# Nanobody swaps against a PemK/MazF family toxin

A proline in a loop, with a leucine beside it, marks this site on a type II toxin-antitoxin system PemK/MazF family toxin from Bacteroidota. The binder is a nanobody, numbered sequentially rather than by an antibody scheme. Every structure and binding outcome here is computed, not measured.

Target: MALYQQGDIVAVLFPFTDISQSKKRPAIVISNDLVNQTGDYLLIQITSQVKTDHLSIAIDQSDFIGSPLPLRSFVRIHKIFLLNESLISNRVTSLKPVFLTSLTTQLQKLIS

Starting design: EVQLVESGGGLVQAGGSLRLSCVASGIGANIDDMAWYRQPPGNERDWVATILPYSTYYADSVKGRFTVSRDNAKNTLYLQMNSLEPEDTATYYCWDINWMIWGQGTLVTVSS

Backbone model:
């Protein structure tokens, strides 16, 4: 079985924009088992920063299965990236399937 | 690696007060960006409070009763809990936002 599942929020060792070597970032696993079984994951960025470009989806506290994140959070729907499991440190929490369905519907609109 | 240890839990009567502590240790440890969560028996972990260098946030259910603070000299985070109710019964955890790790938890039981 894959280590992580679609809808998991995972902590990633992610050097994209920050040289602060101690920080981790939350990200959502958006790929299904077809991808996840390889040990690679398609992920999407989460930020606590409010953006005005209409490419953010708010995550409400009711959207979590388990612990909510400690800060008001937004999905950056265009910030999709691939990482191998070796750069994912752990699962933090998970999102409800209904939120994932809404999110994936929005993602499809970006490439159709 | 950073380690978090909670303490100060125990049995307290409704209306009482209790102060929890969370000590951060290890290379790179600090208490700048921290959160408190709690897990009631048989339930998921709920967010309680977040403390950042210049801001503090509370869940609606604890506003006015709970206060988060820190002592940088002791590398210690505190949760002052006043006017406790039986519904506050839970295992309380601190969370390091930058390292995305939990402490081991400390049990608080509020009797009627």

The nanobody's framework and CDR2 meet the target's G66–L71 loop, while CDR3 reaches target P70, S22–P26, A11 and V92. Each candidate makes swaps in the running best, initially the starting design.

## Candidate 1: M100→L

Problem: Is the interaction likely to be reinforced by M100→L in CDR3?

Solution: No, it is likely badly undermined. M100 nestles against target A11, K24, R25, P26 and V92, whereas the leucine variant has no reliable pose. Leucine is also hydrophobic, but its shorter, branched chain may fit less well.

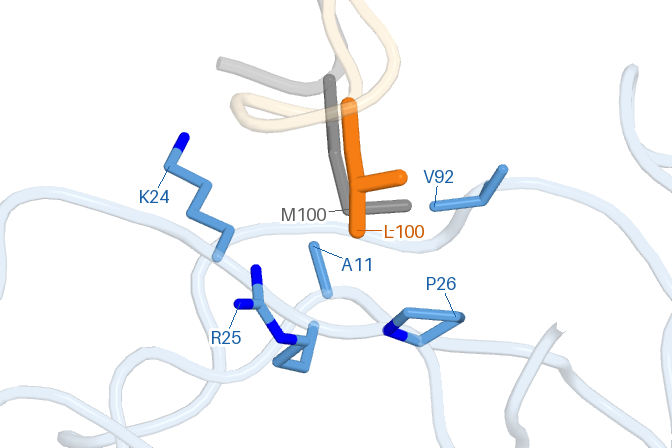
M100→L beside target A11, K24, R25, P26 and V92, with the old side chain gray, the new one orange and target residues blue. Here and below, any dashes link polar atoms that lie close in one sampled model; only those that persist from model to model count as bonds in the text.

## Candidate 2: D32→N

Problem: Does D32→N in CDR1 outperform the running best at predicted binding?

Solution: No, they perform about alike. Neither residue touches the target consistently, which may be why removing the charge matters little. Binder T50 loses its packing against target L71, and the swap is not kept.

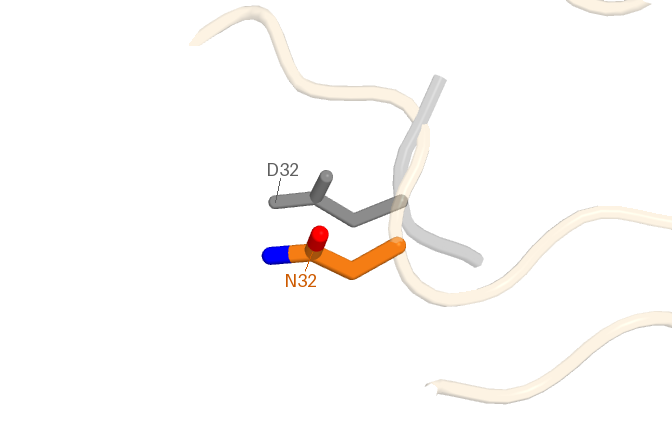
D32→N, with no target residue near enough to draw.

## Candidate 3: M100→H

Problem: Should M100→H be considered a gain-of-binding variant?

Solution: No, it is predicted to lose heavily, and no dependable pose emerges. A rigid, polar ring probably cannot follow the surface around target A11, P26 and V92 as flexible methionine does.

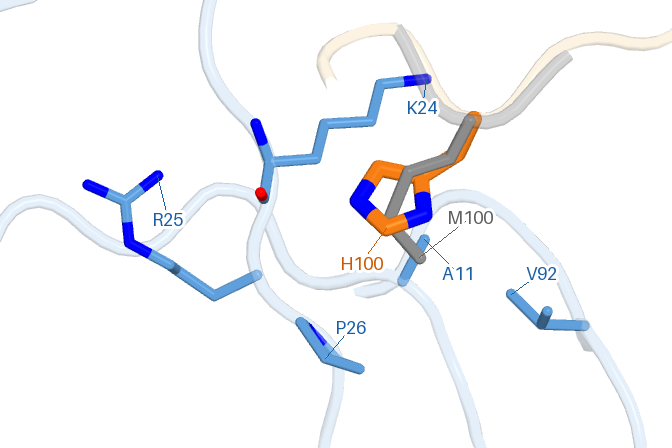
M100→H, overlaid on the earlier pose, near target A11, P26 and V92.

## Candidate 4: T50→N + L52→D + Y57→G

Problem: If we make T50→N + L52→D + Y57→G in CDR2, do we lose affinity?

Solution: Yes, predicted affinity falls sharply. T50 hydrogen-bonds to the backbone of target P70 and joins L52 against target L71, while Y57 has no stable contact. The variant's placement is uncertain. Polar groups may suit that leucine poorly, and glycine may loosen CDR2, but these effects cannot be separated.

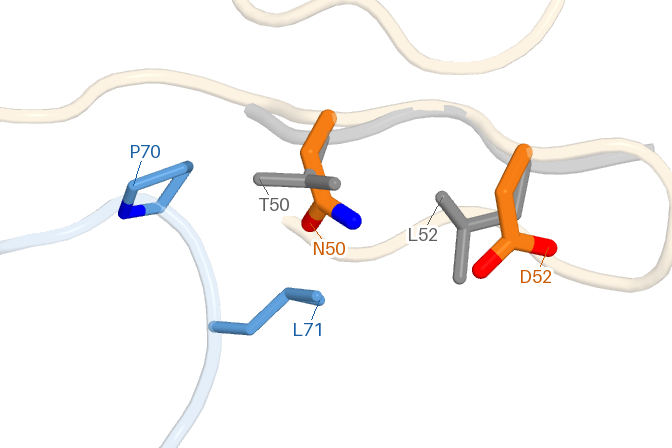
T50→N + L52→D, overlaid on the earlier pose, near target P70 and L71.

## Candidate 5: N98→D + W99→Y

Problem: Is N98→D + W99→Y in CDR3 likely to reinforce the interaction?

Solution: No, it likely undermines it severely. N98 rests on target K23 and W99 on target S22, and both form backbone hydrogen bonds with target K24. The variant has no trustworthy pose. The contacts do not explain this, since aspartate could plausibly suit a neighbouring lysine.

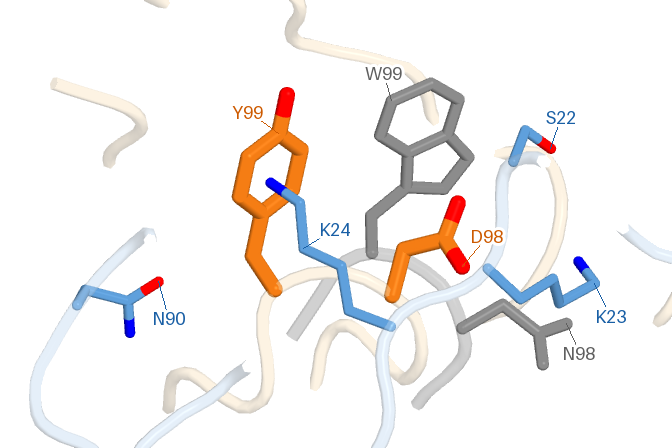
N98→D + W99→Y near target S22, K23, K24 and N90.

## Candidate 6: W99→F

Problem: Does W99→F outperform the running best at predicted binding?

Solution: Yes, it outperforms and becomes the running best. Phenylalanine keeps the packing on target S22 and the backbone bond to target K24, while binder W47 loses touch with target P68. A smaller ring may fit more easily, though no new contact explains the gain.

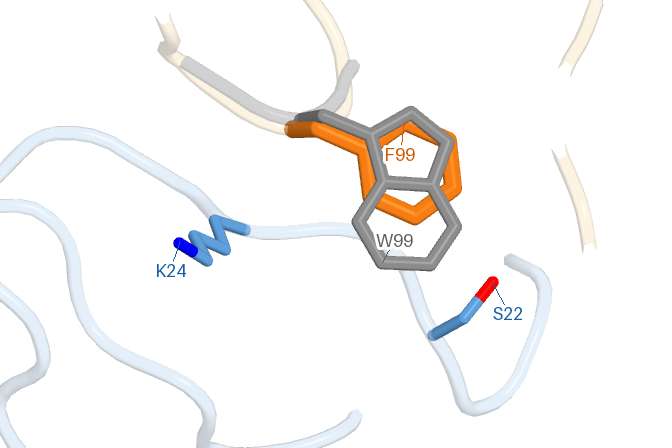
W99→F beside target S22 and K24.

## Candidate 7: Y54→G + N98→D + F99→Y

Problem: Should Y54→G + N98→D + F99→Y be considered a gain-of-binding variant?

Solution: No, modelled binding drops steeply. Y54 in CDR2 has no lasting contact, while N98 and F99 lie along target S22–K24. The variant cannot be placed with confidence. Glycine could destabilize CDR2, but the CDR3 pair has already fared poorly without it.

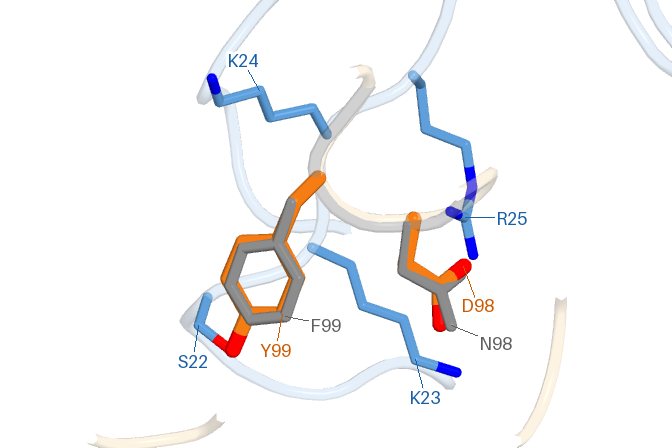
N98→D + F99→Y, overlaid on the earlier pose, near target S22–R25.

## Candidate 8: L52→F + I97→Y + F99→T

Problem: If we make L52→F + I97→Y + F99→T, do we lose affinity?

Solution: Yes, predicted affinity falls a long way, and the pose becomes unreliable. Beforehand, L52 grazes target L71, I97 sits on target P70, and F99 lies along target S22 and K24. Two new rings may crowd the proline loop, or threonine may cover too little surface.

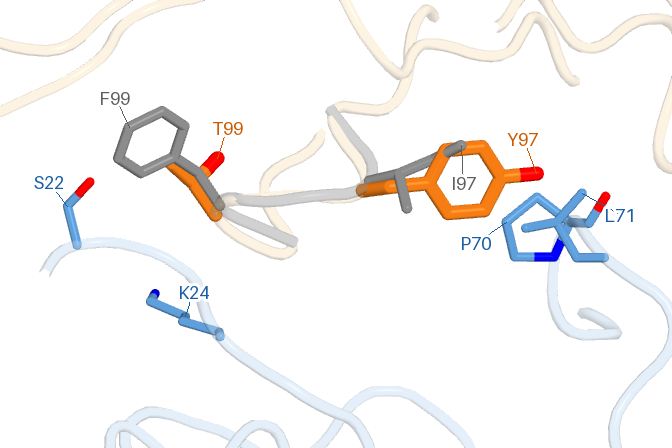
I97→Y + F99→T, overlaid on the earlier pose, near target S22, K24, P70 and L71.

## Candidate 9: Y57→F

Problem: Is the interaction likely to be reinforced by Y57→F in CDR2?

Solution: No, it is likely left much as is. Without the hydroxyl, the ring goes from brushing target L71 to packing against it, but binder F99 loses its contact with target S22. These shifts may cancel, and the running best keeps Y57.

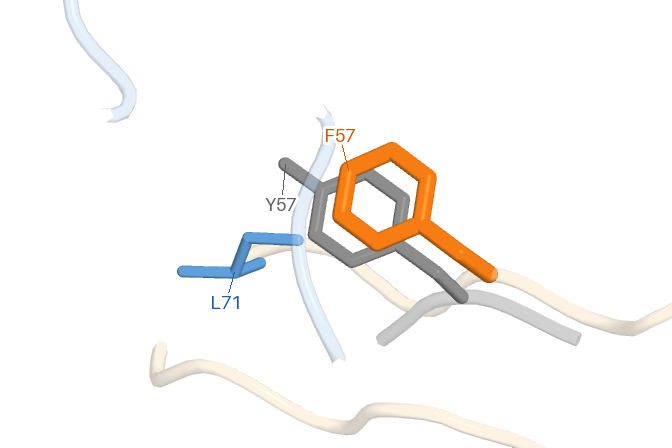
Y57→F beside target L71.

## Candidate 10: D33→Y + W95→I

Problem: Does D33→Y + W95→I outperform the running best at predicted binding?

Solution: No, it underperforms by a wide margin, with no credible pose. D33 in CDR1 has no regular contact, whereas W95 in CDR3 leans on target V92. Losing that broad ring may leave a gap, though the new tyrosine could also contribute.

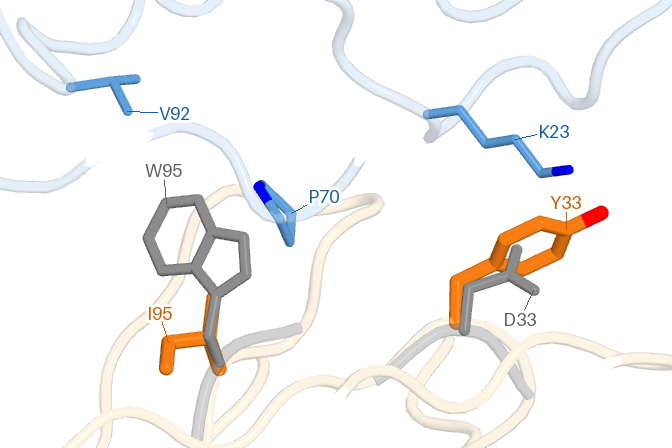
D33→Y + W95→I, overlaid on the earlier pose, near target K23, P70 and V92.

## Candidate 11: T50→I + M100→F

Problem: Should T50→I + M100→F be considered a gain-of-binding variant?

Solution: No, it is predicted to lose greatly, and its placement is uncertain. Isoleucine lacks the hydroxyl with which T50 can bond to the backbone of target P70. Phenylalanine puts a stiff ring where M100 fits among target A11, P26 and V92. Either could be responsible.

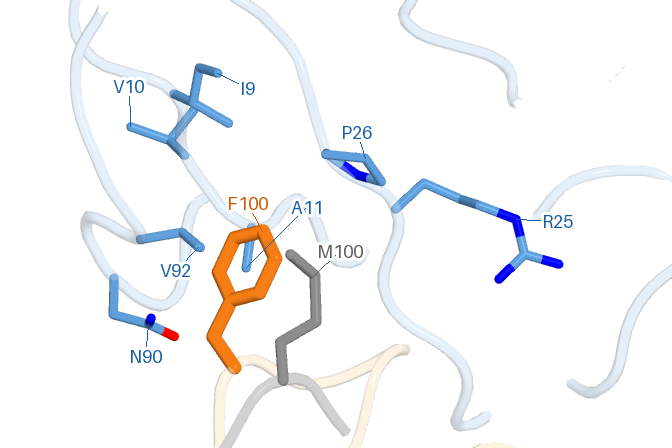
M100→F, overlaid on the earlier pose, near target A11, R25, P26 and V92.

## Candidate 12: D32→N + L52→I

Problem: If we make D32→N + L52→I, do we lose affinity?

Solution: No, predicted affinity rises, and both swaps enter the running best. I52 packs against target L71, which L52 only skims, and binder W47 regains target P68. Position 32 still has no consistent contact. Since D32→N alone was about neutral earlier, isoleucine's shape is the likelier cause, though it is not tested alone.

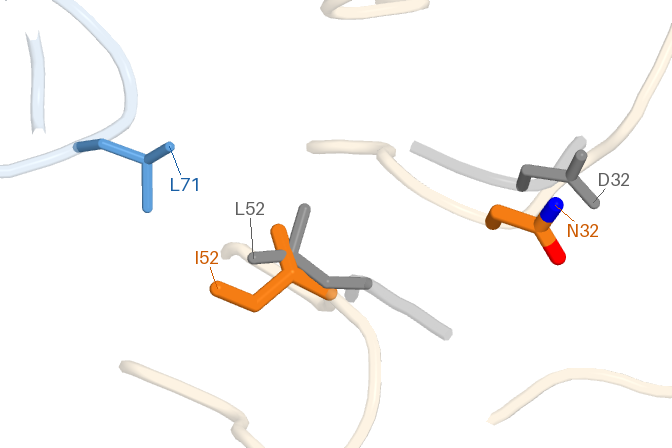
D32→N + L52→I, with target L71 drawn.

## Candidate 13: Y57→F + N98→M + F99→P

Problem: Is Y57→F + N98→M + F99→P likely to reinforce the interaction?

Solution: No, it likely undermines it greatly, leaving no reliable pose. In the running best, Y57 now rests on target L71, while N98 and F99 make backbone bonds to target K24. Proline lacks a backbone NH and restricts the chain, so it may disrupt that pairing, although the other swaps cannot be excluded.

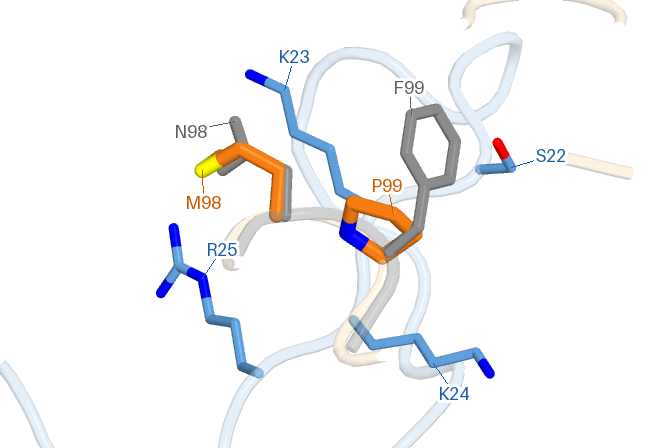
N98→M + F99→P near target S22–R25.

## Candidate 14: A35→Y + Y57→V

Problem: Does A35→Y + Y57→V outperform the running best at predicted binding?

Solution: No, it falls far behind, with no dependable pose. A35 in CDR1 just reaches target P70, and Y57 covers target L71. Tyrosine may be too bulky beside the proline, and valine too short to reach the leucine.

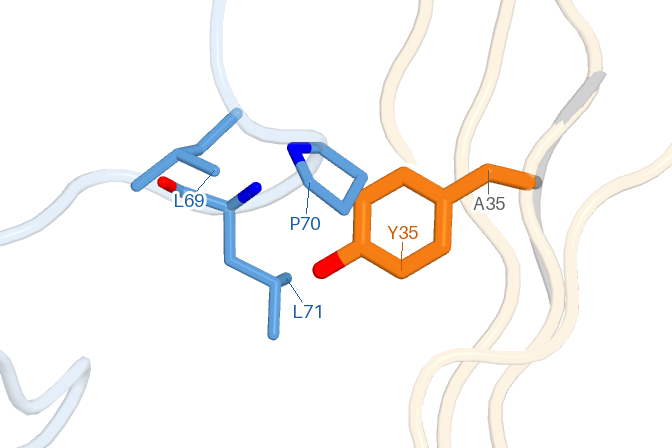
A35→Y, overlaid on the earlier pose, near target L69, P70 and L71.

## Candidate 15: D33→R + N98→D + F99→Y

Problem: Should D33→R + N98→D + F99→Y be considered a gain-of-binding variant?

Solution: Yes, the predicted gain is large, and all three swaps join the running best. R33 lightly touches target L71, where D33 had no stable contact. D98 retains the packing on target K23, Y99 now contacts target K23 as well as S22, and both keep their backbone bonds to target K24.

The same D98 and Y99 fared badly in candidates 5 and 7, so their value appears to depend on context. R33, or the inherited N32 and I52, may enable them, but no swap is isolated.

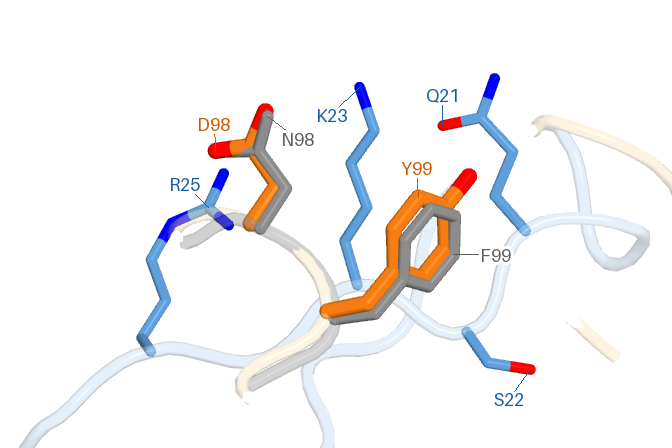
N98→D + F99→Y near target Q21, S22, K23 and R25.

## Candidate 16: I52→V + D98→F

Problem: If we make I52→V + D98→F, do we lose affinity?

Solution: Yes, predicted affinity plunges, and the pose is uncertain. Valine shortens the side chain that meets target L71. Phenylalanine replaces a small acid beside target K23 with a bulky ring, possibly straining the backbone pairing with target K24. Either swap may matter.

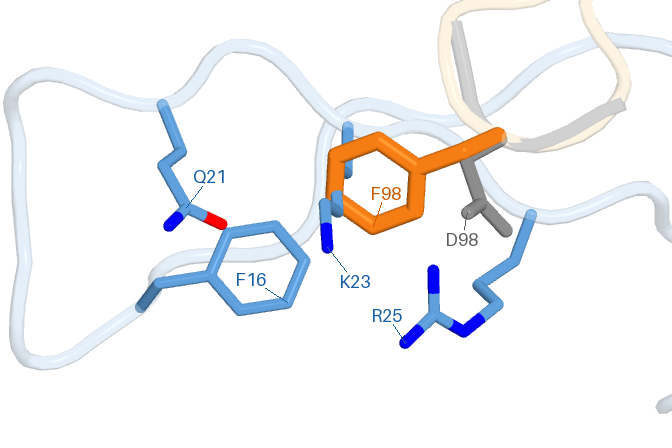
D98→F, overlaid on the earlier pose, near target F16, Q21, K23 and R25.

## What this target wants from a binder

The best design overall is candidate 15, carrying D32→N + D33→R + L52→I + N98→D + W99→Y. It has a confidently modelled interface and is predicted to bind far better than the start.

Final design: EVQLVESGGGLVQAGGSLRLSCVASGIGANINRMAWYRQPPGNERDWVATIIPYSTYYADSVKGRFTVSRDNAKNTLYLQMNSLEPEDTATYYCWDIDYMIWGQGTLVTVSS

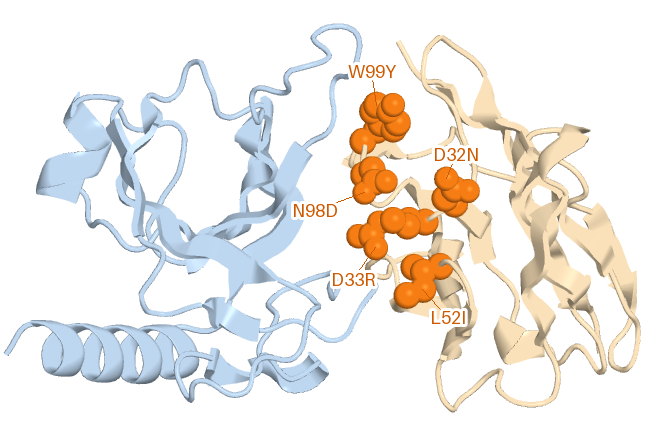
The final complex, with the target pale blue, the binder pale orange and side chains that differ from the start as orange spheres.

Around target P70 and L71, the predictions favor close, mostly hydrophobic packing from binder Y37, W47, I52, I97 and an aromatic residue at 57. Binder T50, Y37 and W47 also hydrogen-bond to this loop's backbone.

Along target S22–K24, they favor preserved backbone bonds, a small polar residue at binder 98 and a single aromatic ring at 99. D98 and Y99 score well only in the design that also has R33, N32 and I52. Near target V92, they favor keeping binder W95 and especially the flexible M100, which also reaches target A11 and P26.

The clearest swaps to avoid are leucine and histidine at binder 100. With less certainty, because they come only in combinations, the predictions also disfavor bulk at 35, 97 or 98, proline at 99, replacing T50, and shrinking 52, 57 or 95.